The target is an EF-Tu-like domain from a protein of an unclassified Parcubacteria group bacterium. Its site is a patch of strands with a neighbouring loop, offering hydrophobic side chains among charged ones.

Target sequence: MNHQAEFEIQDVFYIEGRGVVVAGKLLSGELKPGMGTEINGKTSGVKSIEVFNRKADALRAGESAGILLSDVKKEDVSRGTILSF

Starting antibody Fv: VH: EVQLQESGPSLVKPSQTLSLTCSVTGDSSTFRYWSWIRKFPGNKLEYMGYIFFNIETGYHPSLKSRISITRDTSKNQYYLQLNSVTTEDTATYYCASDYGVVWGAGTTVTVSS VL: DIVLTQSPATLSVTPGDSVSLSCRASQSVSSYLHWYQQKSHESPRLLIKYASTLLSGIPSRFSGSGSGTDFTLSINSVETEDFGMYFCQQASTKHVTFGGGTKLEIK

Here is the predicted structure of the unmutated complex.
């Protein structure tokens, strides 16, 4: 498998008015807004990367963040899942 | 509306561990991290540390060796543990959402033998 | 470690006066500077976020300005309910710090 970034989901949140956030750690690669992943056969995109007190332009391996995902329901993601972008 | 309430002992002896609970009621889904802040006699505020979602903690450098912040999402509670307290830890302790969007009522803790 | 220096330490005024409270950072905090009010026997209350954004429910006589290292909280025509402590806070880094406070008191 070829992928640019791997993100481990440690918890899942729903933020009213904004959508689903997966909180966790980037295991490898570099993650940026606009990158996509496949969840249940549908493409989900990174809308924003939330770090302490601000949005980030990129997430590097070893760093933790909340990732706001597009086009996904909370029940479609779970703790322990590794998302490939 | 979100409300925060601290609970725990009001008196702790030197060298013991101070343990406080922050209970959150209302819709807290918009907050990303939770803070512990204390106010010393003389009106000095100190930011003690935070827990970001449930994936990262950060602590004041002077407290780093003896502080722990944890959460229990099933109970909607956050905890402060401060080990090896001295009289210099006498303060009013607050929990707060994010940097201080909503504050708890505060609980005064006296460290005395 | 980012040090916030608030001045003056105490400001004695008569209701109706207009005042400015200063907060100076030892290095740039961009606009990540927040202002809090704490009255006697109450918890701190957020007044101004991100240097200049007034929170809902805060009277319009309060305003904030500045960026980088020099910040001001202004109160136009102080009312008796405004007396108390005012703190600035920077949250530009994970090592969040507060200023020493300004006490606003009746002259």
């Amino acid at each position: 498998m070829n992928h640019q970034a791997e993100f481990e989901i440690q918890d899942v949140f729903y933020i009213e008015g904004r959508g689903v956030v997966v909180a966790g750690k980037l295991l490898s690669g570099e993650l940026k807004p606009g990158m996509g992943t496949e969840i249940n056969g549908k493409t989900s995109g990174v809308k924003s990367i939330e770090v302490f007190n601000r949005k980030a332009d990129a997430l590097r391996a070893g760093e933790s963040a909340g990732i706001l995902l597009s086009d996904v329901k909370k029940e479609d993601v779970s703790r322990g899942t590794i998302l490939s972008f | 509306e979100v409300q925060l309430q601290e609970s725990g002992p009001s008196l702790v002896k030197p060298s013991q561990t101070l343990s406080l609970t922050c209970s959150v009621t209302g819709d807290s889904s918009t907050f990303r991290y939770w803070s512990w802040i204390r106010k010393f006699p003389g009106n000095k505020l100190e930011y003690m540390g935070y827990i970001f979602f449930n994936i990262e903690t950060g602590y004041h450098p002077s407290l780093k060796s003896r502080i722990s912040i944890t959460r229990d999402t099933s109970k909607n509670q956050y905890y402060l543990q401060l080990n090896s307290v001295t009289t210099e830890d006498t303060a009013t302790y607050y929990c707060a959402s994010d940097y201080g969007v909503v504050w708890g009522a505060g609980t005064t803790v006296t460290v005395s033998s | 470690d980012i040090v916030l220096t608030q001045s003056p330490a105490t400001l004695s005024v008569t209701p109706g006066d207009s005042v400015s409270l200063s907060c100076r950072a030892s290095q740039s905090v961009s606009s990540y500077l927040h202002w809090y009010q704490q009255k006697s026997h109450e918890s701190p209350r957020l007044l101004i976020k991100y240097a200049s954004t007034l929170l809902s429910g805060i009277p319009s006589r309060f305003s904030g300005s500045g960026s980088g290292t020099d910040f001001t909280l202004s109160i136009n025509s102080v009312e008796t309910e405004d007396f108390g402590m005012y703190f600035c806070q920077q949250a530009s880094t994970k090592h969040v710090t507060f200023g020493g406070g300004t006490k606003l008191e009746i002259k």

Numbering runs sequentially along each chain. All structures and effects here are computed, with each outcome resting on a model's score for the interface and none on experiment.

At the start, heavy-chain F52, F53 and I55 lie across the strands, and heavy-chain R32 pairs with target E50. Heavy-chain Y33 and Y50 and light-chain K94 and V96 surround target F52 in the loop.

## Mutant 1

Heavy-chain S29G with light-chain S92D comes out ahead in the prediction. The serine at 92 only grazes target N53, whereas the aspartate makes a salt bridge and a backbone hydrogen bond with target R54. Position 29 stays marginal, and heavy-chain N54 loses its hydrogen bond to target D11. The new charge pair is the likeliest benefit, though it is not isolated. Both edits enter the baseline.

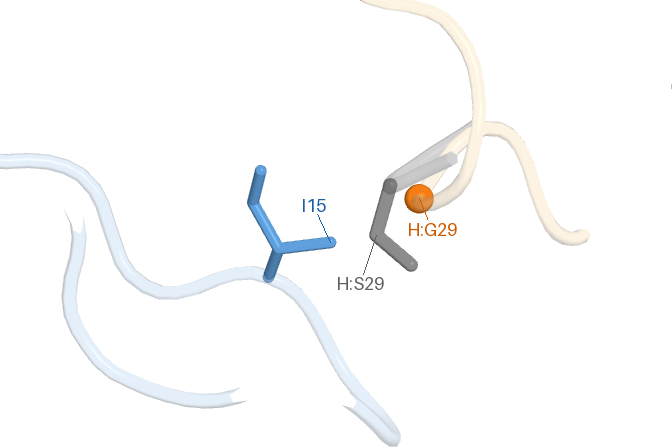
Heavy-chain S29G near target I15, with the old binder overlaid on the new pose, the old side chain gray, the new orange and the target blue. In every panel, a dashed line is a polar contact in that particular model; the text counts only contacts that most of the models share.

## Mutant 2

With heavy-chain D98E, predicted affinity rises. Neither acid steadily touches the target, and light-chain V96 merely takes over from K94 against target F52, so the contacts leave the gain unexplained. E98 is kept.

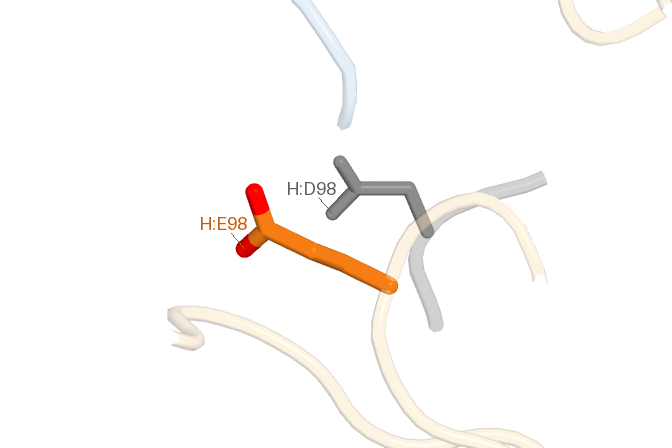
Heavy-chain D98E, with no target residue close enough to draw.

## Mutant 3

Heavy-chain G29D/R32F/Y50W with light-chain K94L scores below the baseline. F32 packs against target I15, R18 and E50, removing a like-charge approach to R18 but also the salt bridge to E50. D29 loses the backbone hydrogen bond that glycine makes to target E16 in the current baseline. W50 and L94 both contact target F52. The added packing may not repay the lost polar bonds.

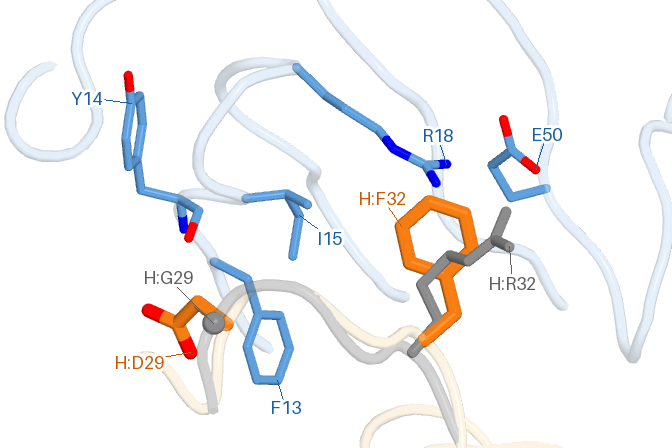
Heavy-chain R32F and G29D with target F13, Y14, I15, R18 and E50.

## Mutant 4

Heavy-chain F52I with light-chain D92S falls far behind in the prediction. The phenylalanine spans target E50, V51 and F52, while the shorter, branched isoleucine reaches only V51. S92 keeps the backbone hydrogen bond to target R54 but cannot form the salt bridge. Either loss could be responsible.

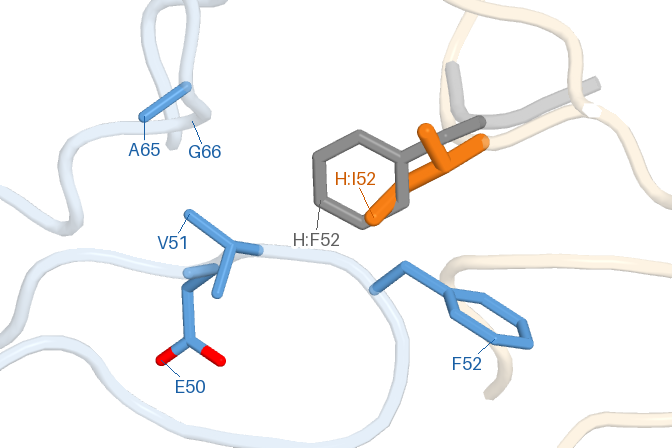
Heavy-chain F52I beside target E50, V51 and F52.

## Mutant 5

Heavy-chain T30S/F52D/I55H with light-chain D92N is far inferior by the score. The model cannot place it reliably, so only the old contacts offer clues. A carboxylate replaces a ring next to target E50, a polar histidine replaces the isoleucine over target A23 and A65, and target R54 loses its acidic partner.

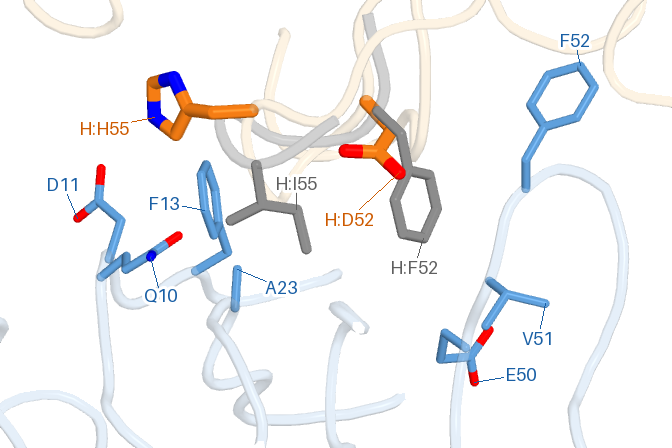
Heavy-chain I55H and F52D overlaid on the earlier pose, near target Q10, A23, E50, V51 and F52.

## Mutant 6

Predicted affinity falls sharply with heavy-chain Y33R/F52Y, and the pose is again uncertain. Both original rings touch target F52. Arginine brings charge to that aromatic contact, and the added hydroxyl at 52 may have no room or partner.

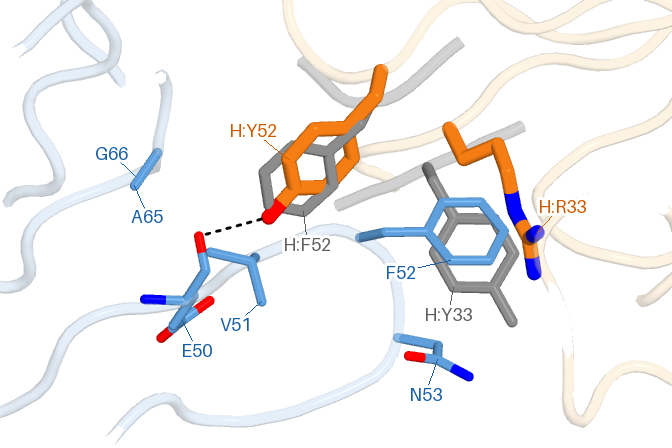
Heavy-chain F52Y and Y33R with target E50, V51, F52 and N53.

## Mutant 7

Heavy-chain Y50R alone is expected to hurt badly. Arginine still lies against target F52, but light-chain V96 leaves that ring and light-chain A91 loses its backbone hydrogen bond to target N53. New contacts, including heavy-chain T73 to target D11, do not compensate. The tyrosine probably shapes the pocket for the target loop in a way a flexible cation cannot.

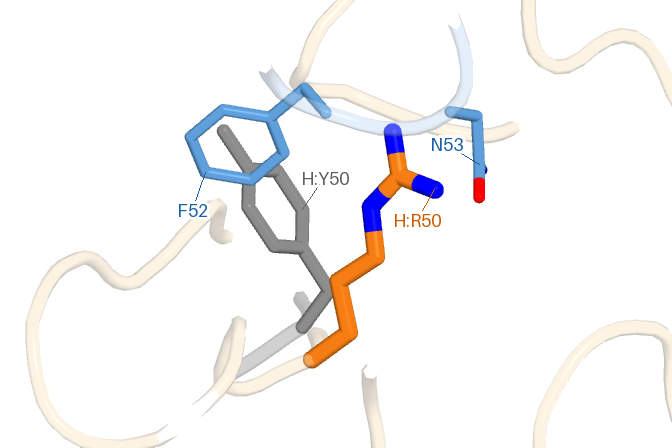
Heavy-chain Y50R beside target F52 and N53.

## Mutant 8

Heavy-chain E56R scores below the baseline. The glutamate only brushes target F52 and the arginine makes no lasting contact, so the contacts say little about why this charge reversal costs anything.

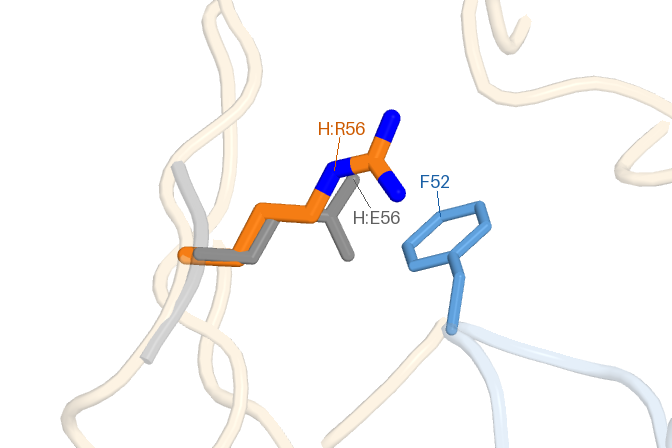
Heavy-chain E56R near target F52.

## Mutant 9

Heavy-chain F53G comes out far behind in the prediction. The ring covers target F13, I15, V21, A23 and G66, a broad nonpolar patch on the strands. Glycine leaves nothing to fill it, and no dependable pose remains. As a single edit, this is good evidence that F53 anchors the modelled interface.

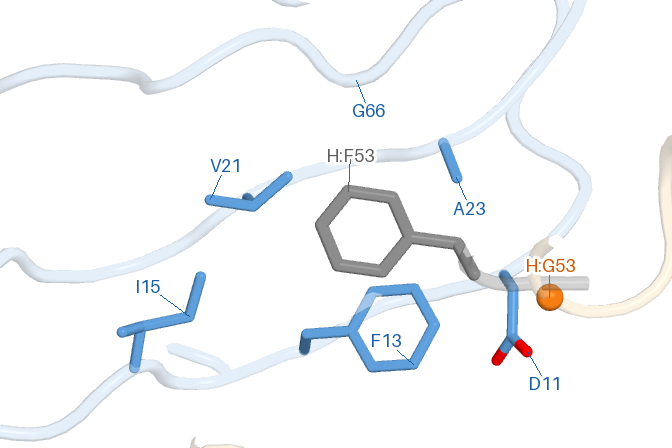
Heavy-chain F53G with target F13, I15, V21, A23 and G66.

## Mutant 10

Heavy-chain F52L/N54L is inferior by the score. Like isoleucine, leucine at 52 holds target V51 but gives up E50 and F52. L54 trades contact with target D11 for F13. Hydrophobicity alone seems not to replace the reach of a ring, although the second edit clouds that reading.

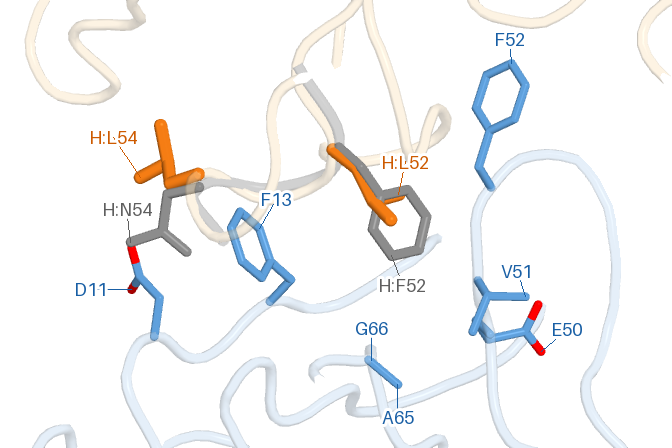
Heavy-chain F52L and N54L with target D11, F13, E50, V51 and F52.

## Mutant 11

For heavy-chain F31V/Y50M/F52Y/F53E, predicted affinity falls steeply, and the model settles on no clear placement. Glutamate at 53 would put a charge on the nonpolar patch, plausibly enough in itself, but two rings that contact target F52 change as well.

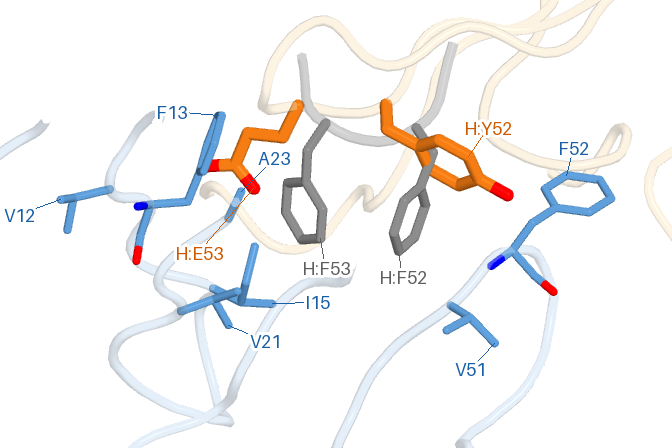
Heavy-chain F52Y and F53E overlaid on the earlier pose, near target F13, I15, V21, A23, V51 and F52.

## Mutant 12

Heavy-chain F31Y scores about level with the baseline. Either ring only skims target I15, so the hydroxyl appears to have little to gain or disturb. The baseline keeps F31.

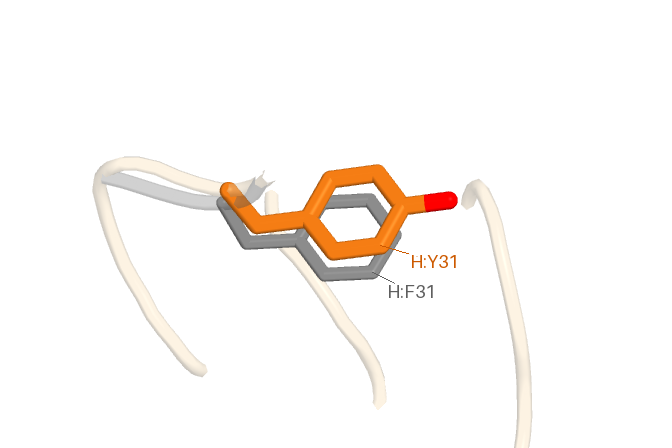
Heavy-chain F31Y, with no target residue within drawing range.

## Mutant 13

Heavy-chain G29W/F52V scores far below the baseline and yields no trustworthy pose. Tryptophan puts bulk where glycine lets the backbone approach target E16, and valine is probably too short for the surface the ring at 52 covers.

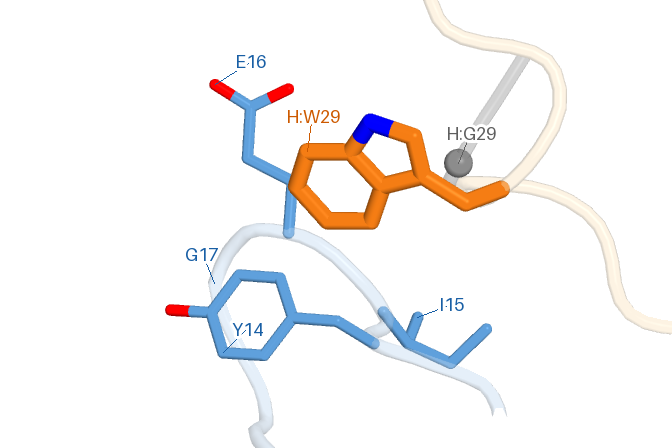
Heavy-chain G29W overlaid on the earlier pose, beside target Y14, I15, E16 and G17.

## Mutant 14

Heavy-chain D27S/T30S/F31Y with light-chain Y50H is superior by the score. D27 sits near target E16, and serine removes that like-charge encounter. S30 and Y31 remain glancing contacts around target I15, while light-chain H50 drops a faint touch on target N53. Relief of repulsion is a reasonable guess, but only F31Y has been tried alone, to no effect. All four edits join the baseline.

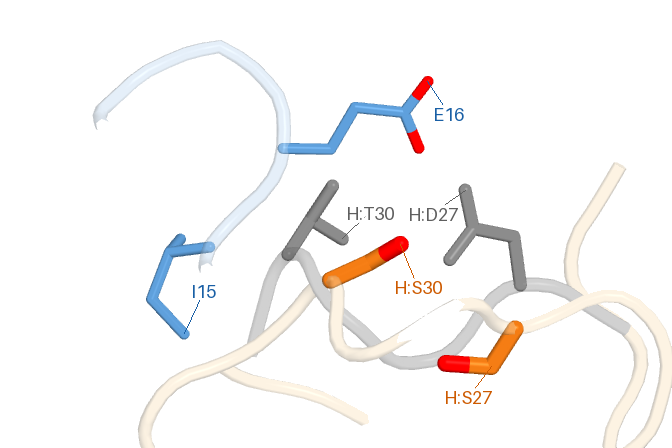
Heavy-chain T30S and D27S near target I15 and E16.

## Mutant 15

Heavy-chain G29W with light-chain K94L is expected to hurt severely. W29 gains packing on target Y14 and K74, and L94 on target F52. Meanwhile heavy-chain F53 loses target I15, heavy-chain Y33 loses its hydrogen bond to target N53, and light-chain Y32 leaves target R54. The bulk may shift the binder off its better contacts.

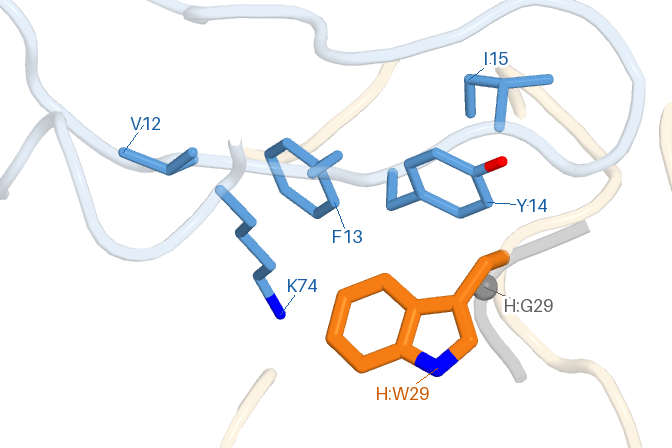
Heavy-chain G29W with target F13, Y14, I15 and K74.

## Mutant 16

Heavy-chain S30T/Y33D comes out behind in the prediction. T30 gains contact with target F13 and a backbone hydrogen bond to target Y14. D33 still touches target F52 but loses the tyrosine's packing and hydrogen bond to target N53, which seems the more likely cost.

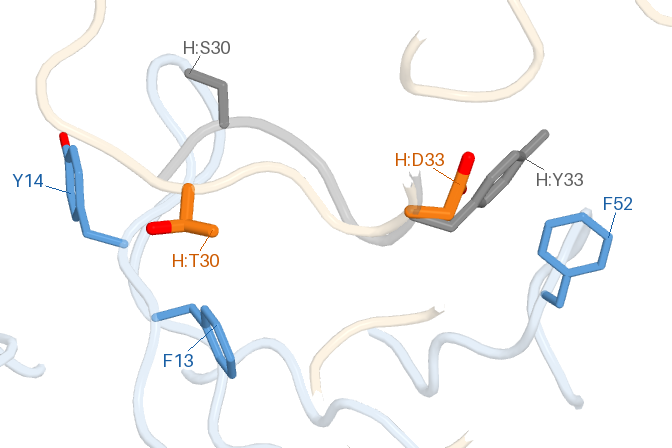
Heavy-chain S30T and Y33D with target F13, Y14 and F52, the old binder overlaid on the new pose.

## What the target wants

The best design is mutant 14, which scores far above the start and has a confidently predicted interface. It carries heavy-chain D27S/S29G/T30S/F31Y/D98E and light-chain Y50H/S92D.

Final sequence: VH: EVQLQESGPSLVKPSQTLSLTCSVTGSSGSYRYWSWIRKFPGNKLEYMGYIFFNIETGYHPSLKSRISITRDTSKNQYYLQLNSVTTEDTATYYCASEYGVVWGAGTTVTVSS VL: DIVLTQSPATLSVTPGDSVSLSCRASQSVSSYLHWYQQKSHESPRLLIKHASTLLSGIPSRFSGSGSGTDFTLSINSVETEDFGMYFCQQADTKHVTFGGGTKLEIK

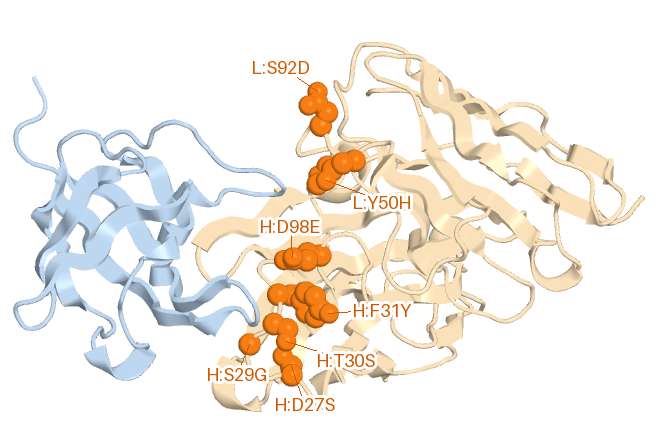
The final complex, with the target pale blue, the binder pale orange and side chains that differ from the start as orange spheres.

The predictions favor an aromatic centre. Heavy-chain F53 covers the patch around target F13, I15 and V21, with heavy-chain I55 beside it on A23 and A65. Heavy-chain Y50, F52 and Y33 gather around target F52, and Y33 also hydrogen bonds to target N53. Single edits support F53 and Y50. Every replacement of heavy-chain F52 or Y33 scores lower, though always alongside other edits.

Around that centre, the favored designs pair heavy-chain R32 with target E50 and light-chain D92 with target R54. They keep glycine at heavy-chain 29, and the best has a neutral residue at heavy-chain 27, facing target E16. Glutamate is preferred at heavy-chain 56 and 98, for reasons the contacts do not show. The predictions argue against shrinking or charging the central rings, giving up the salt bridges, or adding bulk at the edge simply to make more contact.